The target was a TonB C-terminal domain-containing protein from Vibrio, with the sequence: MKAFYIFLFMISPALADDSQVNPIAKKIKSQIVKKLDNSSIDYKGFCDVTIEMRHSDTRAKVHRVRTSGDRKLCNFAKKTVKVGKTYKYKFPEKFIRLHITPT

The starting design was a 93-residue minibinder: SLLLIVEDDGEVREFDIDAMERNGESSPVMTYVLGALFTMADEVRDREAKRRIFALAERAQEVLDELDDTGDESLIEEFYNLLREIVREIQAQ

Backbone model:
């Protein structure tokens, strides 16, 4: 009798954005969400935020912020993410992607 | 007065630290200038000077974050005093 097994690999769940694995992304998203909770802007949908980072030996600096989604929400997120701000980094990730889904 | 020259993507911008304080520059401009100082600090070769400059820059970032969170305008003077110390230390290198 031959034993035969089928090995099924589950496809890994897609990450919602980089905030689940990148500490800098987590900090930035938390700041956006905190400020949204303190605001009264009228918006629908979501905003996808792409943050281009530039790296020195020890620091990651926000170089450019691009957004796609609801205009009011994206303008708010873009104002909250500060070009020029630096963070300590472990791995030099050039791009940080955030998906903002406010309540 | 203390003048800082920043080149970014081929553009040259000048920042007079005293003028920034007098004009009440916005938090984005304050953040941008501090970020440029962090980049310059990474290039400092003297190990002890580099350590001192980073400590000042990290403190300045903490002050700016608190200013952004609270709106406590007394923190503005502390921020600019820290910026001046950083610039002086970098220029001494």
């Amino acid at each position: 009798m031959k034993a035969f097994y089928i090995f099924l690999f589950m496809i890994s769940p897609a990450l919602a954005d980089d905030s689940q694995v990148n500490p800098i992304a987590k900090k930035i998203k938390s700041q956006i969400v905190k400020k949204l909770d303190n605001s009264s802007i009228d918006y629908k949908g979501f905003c996808d935020v792409t943050i281009e980072m530039r790296h020195s030996d020890t620091r990651a600096k926000v170089h450019r912020v691009r957004t796609s989604g609801d205009r009011k929400l994206c303008n708010f997120a873009k104002k909250t993410v500060k070009v020029g701000k630096t963070y300590k980094y472990k791995f030099p990730e050039k791009f940080i992607r955030l998906h903002i889904t406010p309540t | 007065s203390l003048l800082l020259i920043v080149e970014d993507d081929g553009e040259v911008r000048e920042f007079d630290i005293d003028a920034m304080e007098r004009n009440g520059e916005s938090s984005p401009v304050m953040t941008y200038v501090l970020g440029a100082l962090f980049t310059m600090a990474d290039e400092v070769r003297d190990r002890e000077a580099k350590r001192r400059i980073f400590a000042l820059a990290e403190r300045a970032q903490e002050v700016l974050d608190e200013l952004d969170d609270t709106g406590d305008e007394s923190l503005i003077e502390e921020f600019y005093n820290l910026l001046r110390e950083i610039v002086r230390e970098i220029q001494a290198q």

All structures and binding effects described here were predicted by computation, and none was measured.

The site on the target was rich in positive charge. Its strands carried R54, K61, H63, R64, G84, K85 and T86, its loops supplied S56 through R59 along with K82, V83 and K88, and Q31, K35 and K79 lay in helices. Lysine and arginine offer a binder both a charged tip, which can form a salt bridge with an acid, and a hydrocarbon stem to pack against.

The starting binder used both. From helix 2, S27 hydrogen-bonded to target K82, T31 lay against K82 and K85, and F38 rested on R59 and T86. Binder D42 hydrogen-bonded to the target loop from S56 to T58. From helix 3, E58 formed salt bridges with target R59 and K88, D65 with K85, and D68 with K82, while F54 leaned on R59 and Q61 on K85. In a binder loop, D9 paired with target R54 and hydrogen-bonded to H63. This design was the first incumbent, meaning the best design so far, on which each variant was built and against which it was judged.

The first variant, F38M in helix 2, scored below the incumbent. The phenylalanine ring had lain against target R59 and T86, and with methionine the binder could no longer be placed reliably. Methionine is hydrophobic too, but flexible, so it may have been a poor stand-in for a flat, rigid ring beside an arginine.

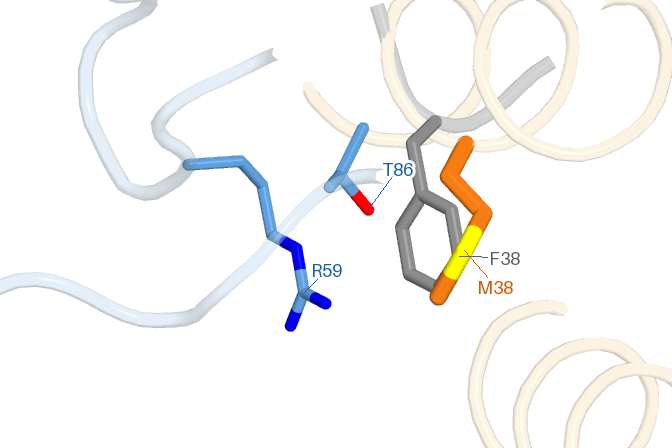
F38M is shown with target R59 and T86, with the old side chain in gray, the new one in orange and target residues in blue. Throughout, dashed lines are the polar contacts of just the one model drawn; the text goes by what most predictions agree on, which may be fewer bonds.

With G35Q, also in helix 2, predicted affinity was lower. The glycine had only grazed target K61, G84 and T86, and the variant had no dependable bound arrangement. Having no side chain, glycine lets a helix approach its partner closely, and there was plausibly too little room here for glutamine.

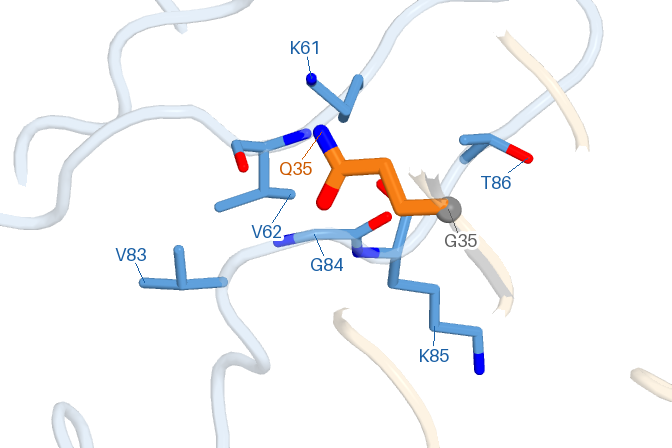
G35Q is laid onto the earlier design's pose, near target K61, V62 and V83 through T86.

F38Y was expected to be a weaker binder than the incumbent. Tyrosine kept the ring that had met target R59 and T86 and added only a hydroxyl, yet the binding geometry became uncertain. That hydroxyl may have lacked space or a hydrogen-bonding partner. Taken with the methionine result, this suggested a preference for a plain aromatic ring, and F38 stayed.

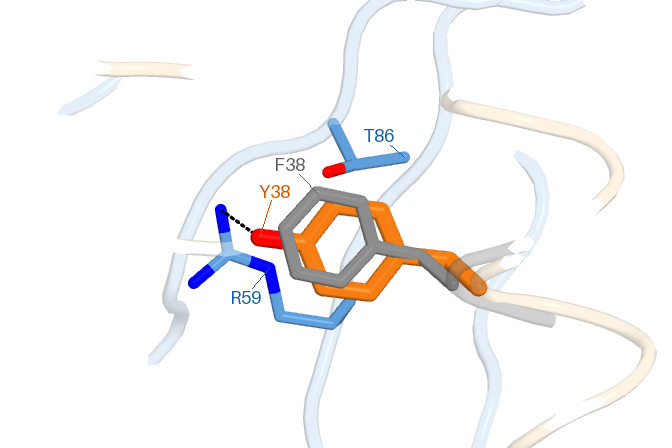
F38Y is shown beside target R59 and T86.

Q61D, in helix 3, scored above the starting design and became the incumbent. Where glutamine had simply rested against target K85, aspartate formed a salt bridge, joining binder D65 at that lysine. Elsewhere, binder T39 gained a hydrogen bond to target K61, while those from binder S27 to target K82 and from binder D42 to target S56 disappeared. The new charge pair was the likeliest source of the gain, although the substitution had effects well beyond its own position.

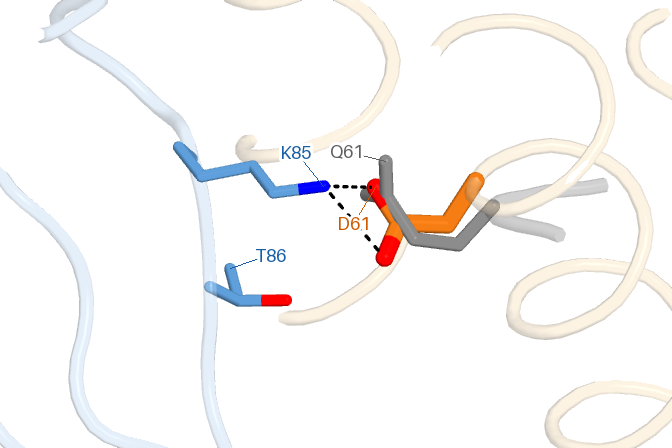
Q61D appears with target K85 and T86.

Predicted affinity was far lower when T31E was added to this new incumbent. The helix 2 threonine had nestled against target K82 and K85, but glutamate left the complex without a trustworthy structure. An acid near lysines looks attractive on charge alone. The result suggested that this spot depended on the fit of a compact side chain, and that a longer, charged one could not be accommodated.

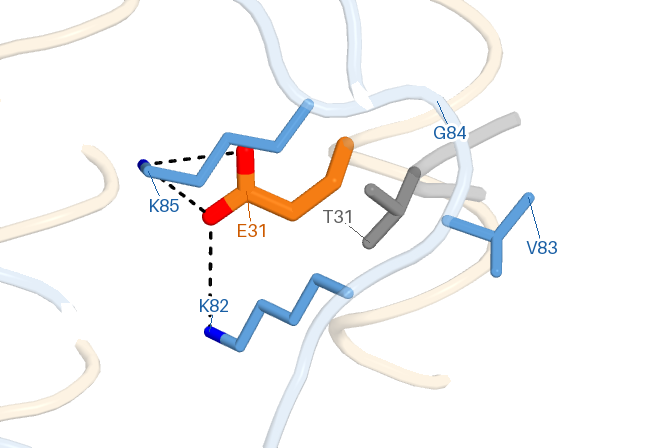
T31E is shown with target K82, V83, G84 and K85.

P28L, early in helix 2, scored below the incumbent. Proline had brushed target K82 and V83, and leucine made fuller contact with K82. However, binder D42 lost its hydrogen bond to target T58, and binder E58 its salt bridge with target K88. Leucine may have gained its local packing by shifting the binder at the expense of more distant interactions.

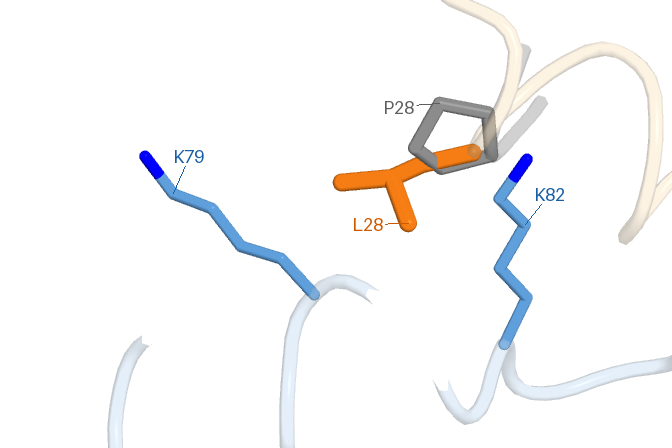
P28L is drawn next to target K79 and K82.

The charge reversal D42K was expected to give a much weaker binder. In the incumbent, D42 hydrogen-bonded to target T58 and the backbone of D57, though it also sat near the negative charge of D57. Lysine might have turned that repulsion into attraction, but no convincing placement of the binder emerged. A likely reading is that the short, hydrogen-bond-accepting aspartate suited this loop in a way that a long, positive side chain could not.

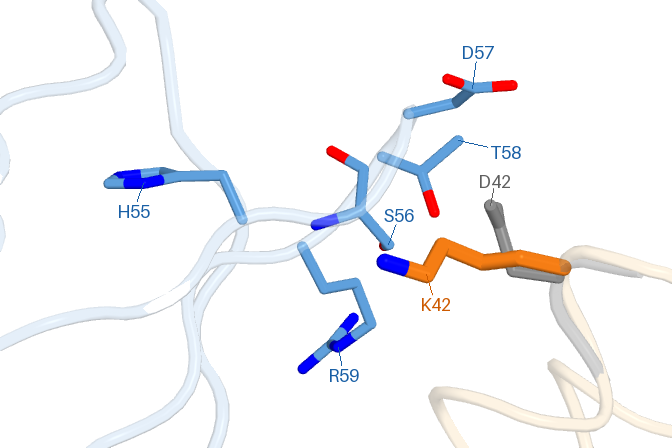
D42K is overlaid on the earlier design's pose, with target H55, S56, D57, T58 and R59.

P28A had higher predicted affinity and was carried forward alongside Q61D. Alanine made the same glancing contact with target K82 and V83 as proline had, so the contacts did not explain the improvement. One possibility is that removing the proline ring let the backbone at the start of helix 2 settle more comfortably.

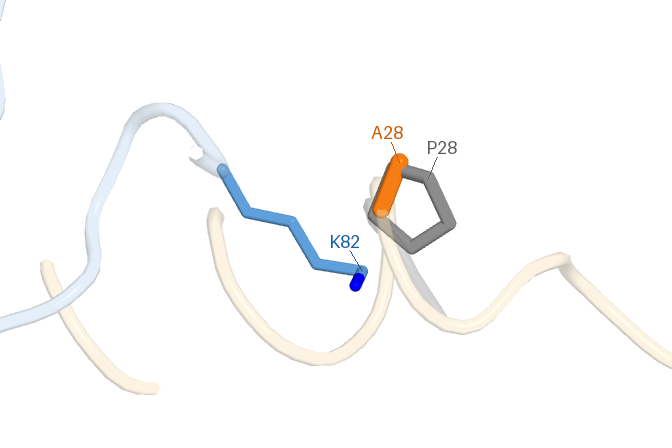
P28A is shown near target K82.

The reversion D61Q scored below the incumbent. The salt bridge to target K85 gave way to simple packing again, and a hydrogen bond gained between binder D42 and the backbone of target D57 did not make up the difference. Aspartate had now outperformed glutamine with either proline or alanine at position 28, which strengthened the case for the charge pair. D61 was retained.

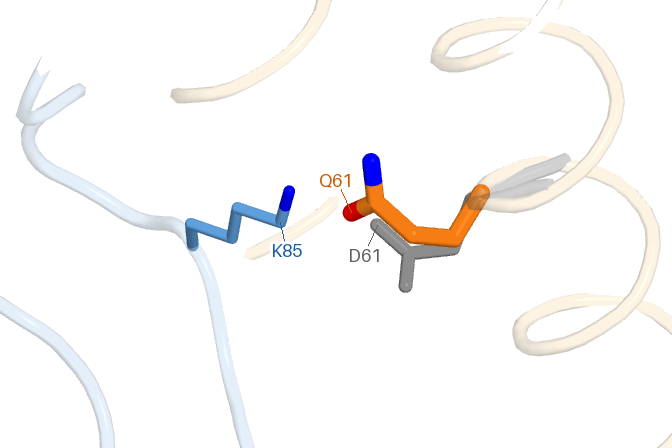
D61Q is drawn with target K85.

D8S, in strand 1, lowered the predicted affinity. D8 had made only marginal contact with target R54 and H63, and serine made no lasting contact at all. More telling was its binder neighbor D9, which lost both its salt bridge to R54 and its hydrogen bond to H63. D8 may have helped to position that loop, or added negative charge that drew it toward the target.

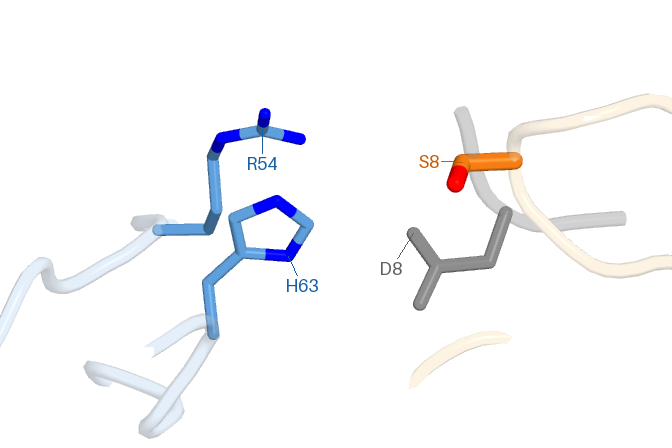
D8S appears alongside target R54 and H63.

A28I scored far below the incumbent. Alanine had skimmed target K82 and V83, whereas isoleucine skimmed only K82, a difference too small to account for so large a drop. Isoleucine branches right next to the backbone, and that shape may have been awkward in this turn of the helix.

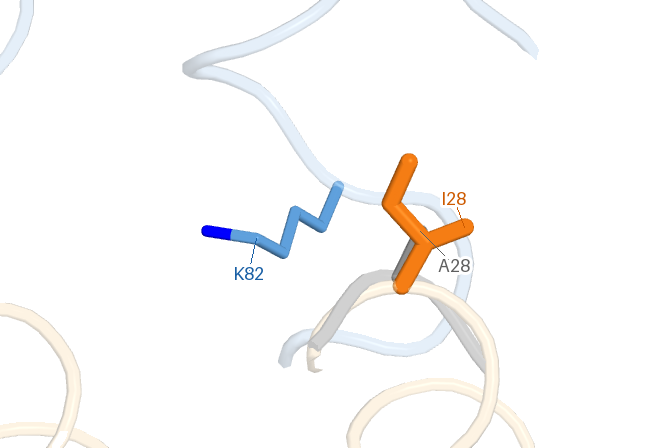
A28I is shown beside target K82.

For D42Q, predicted affinity was also far lower. In this incumbent, D42 lay against target S56 and remained close to the like-charged D57. Glutamine removed the charge conflict, but the bound position became uncertain, as it had with lysine. Both replacements were longer than aspartate and neither was acidic, so the results could not separate a need for shortness from a need for the carboxylate.

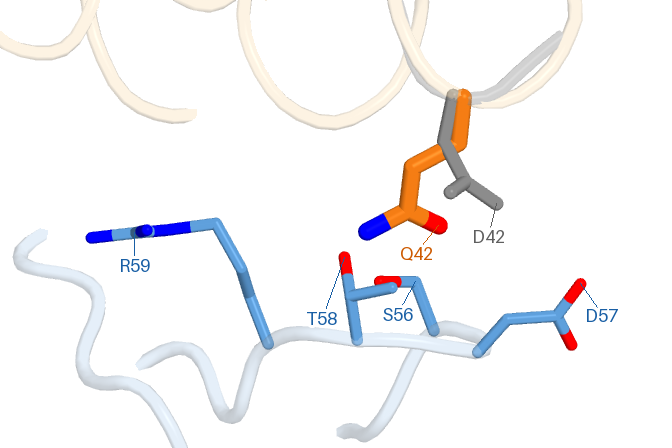
D42Q is placed on the earlier design's pose, beside target S56, D57, T58 and R59.

D68N, in helix 3, was expected to be a much weaker binder. Aspartate had formed a salt bridge with target K82, while asparagine held no consistent contact with the target, and binder D42 also came away from target S56. Because asparagine is nearly the same size and shape as aspartate, this comparison pointed fairly directly to the negative charge as the important feature.

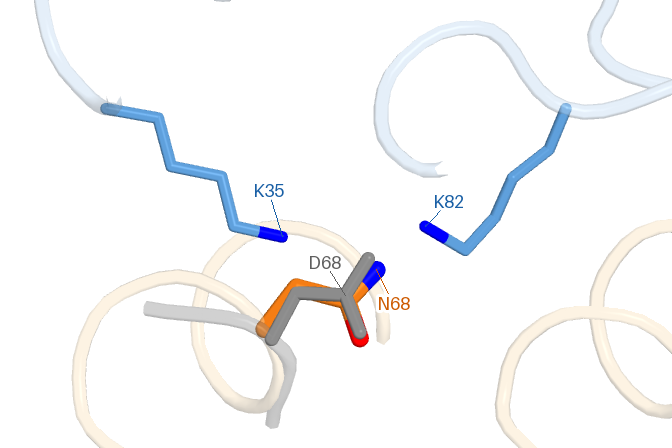
D68N is drawn with target K35 and K82.

A28H scored above the incumbent and replaced it, with D61 still in place. In contrast to the light touch of alanine on target K82 and V83, histidine packed against K79 and K82 and hydrogen-bonded to the backbone of K79. Size alone therefore could not explain the losses with leucine and isoleucine. A flat, polar ring able to lie along the lysines and make a hydrogen bond seemed to suit this spot better than branched hydrocarbon did.

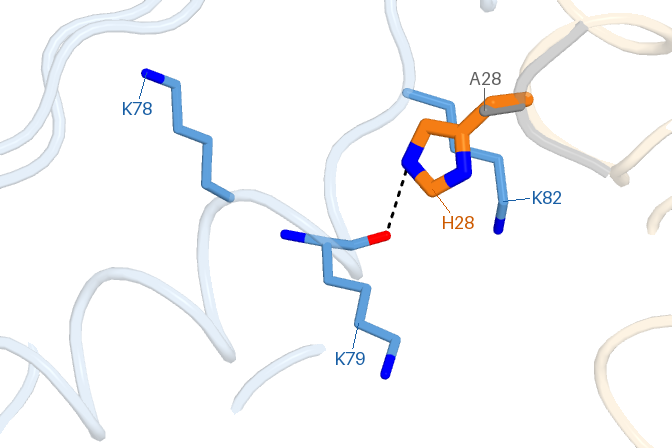
A28H is shown with target K78, K79 and K82.

Y32Q, made on the design carrying H28 and D61, had far lower predicted affinity. The helix 2 tyrosine had packed against target V83, while glutamine scarcely reached V83 and G84. Other contacts shifted as well: target K61 gained a salt bridge with binder D8 and a hydrogen bond with the backbone of binder G35, but binder D9 lost its hold on target R54 and H63, and binder D42 left target S56. The ring probably covered a valuable hydrophobic spot on this polar surface and helped to set the binder's orientation.

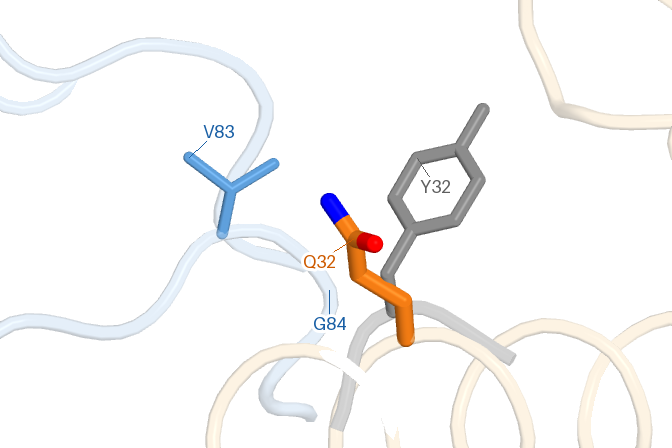
Y32Q appears next to target V83 and G84.

T39D, in helix 2, scored about level with the incumbent and was not adopted. The threonine's hydrogen bond to target K61 became a salt bridge. A charged group pays more to shed its surrounding water than a hydroxyl does, which may have canceled the added attraction to a lysine that already had a partner.

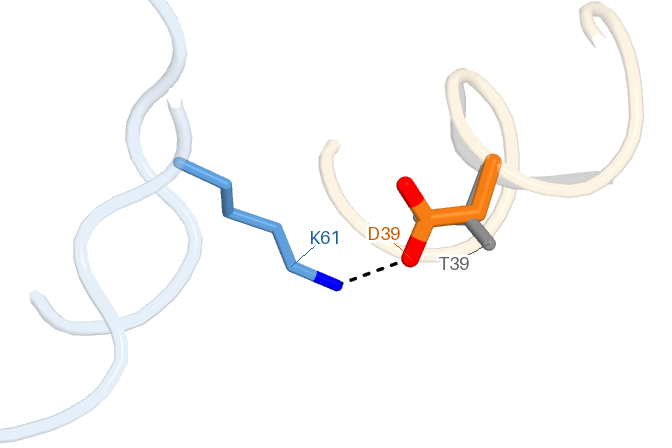
T39D is shown with target K61.

D69E left the predicted affinity essentially unchanged, and the incumbent stood. Neither aspartate nor glutamate made a persistent target contact from this helix 3 position. Keeping the charge and adding a methylene group apparently mattered little there, even immediately beside the sensitive binder residue D68.

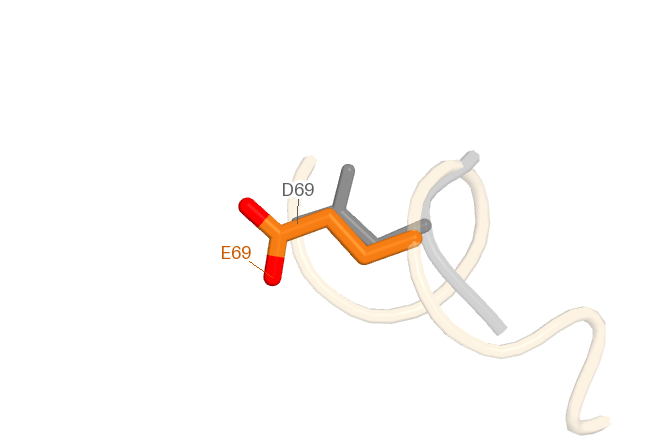
D69E is shown with no target residue close enough to be drawn.

The best design overall was P28H+Q61D relative to the start, with position 28 having reached histidine by way of alanine. It scored far above the starting design, and its interface was predicted with confidence. Its sequence was: SLLLIVEDDGEVREFDIDAMERNGESSHVMTYVLGALFTMADEVRDREAKRRIFALAERADEVLDELDDTGDESLIEEFYNLLREIVREIQAQ

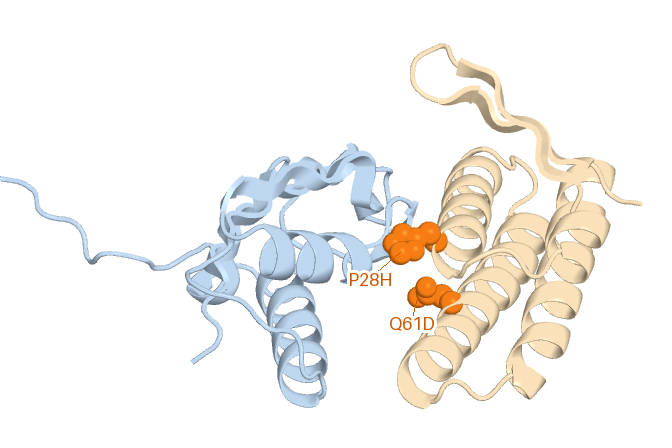
The whole final complex is shown with the target in pale blue, the binder in pale orange and the side chains that differ from the start, H28 and D61, as orange spheres.

Against this target, the predictions favored well-placed acids facing the basic surface. On binder helix 3, E58 paired with target R59, D61 and D65 with K85, and D68 with K35 and K82, with D68 also hydrogen-bonding to target Q31. Neutral replacements supported the value of the charge at positions 61 and 68, whereas the case for E58 and D65 rested on contacts alone. Binder D9 engaged target R54 and H63, apparently helped by an aspartate at position 8.

Along binder helix 2, the predictions favored particular shapes: histidine at 28 against target K79 and K82, a compact threonine at 31 against K82, G84 and K85, tyrosine at 32 over V83, glycine at 35, phenylalanine at 38 against R59 and T86, and aspartate at 42 beside the S56 loop. Position 39 accepted either threonine or aspartate as a partner for target K61. The changes to avoid were branched aliphatic side chains at 28, longer ones at 31, 35 or 42, loss of the ring at 32 or 38, an added hydroxyl at 38, and removal of the acids at 8, 61 or 68. Even on so positive a surface, an added acid did not always raise predicted affinity, and it helped where it could reach a lysine without displacing a snug fit or an existing hydrogen bond to that lysine.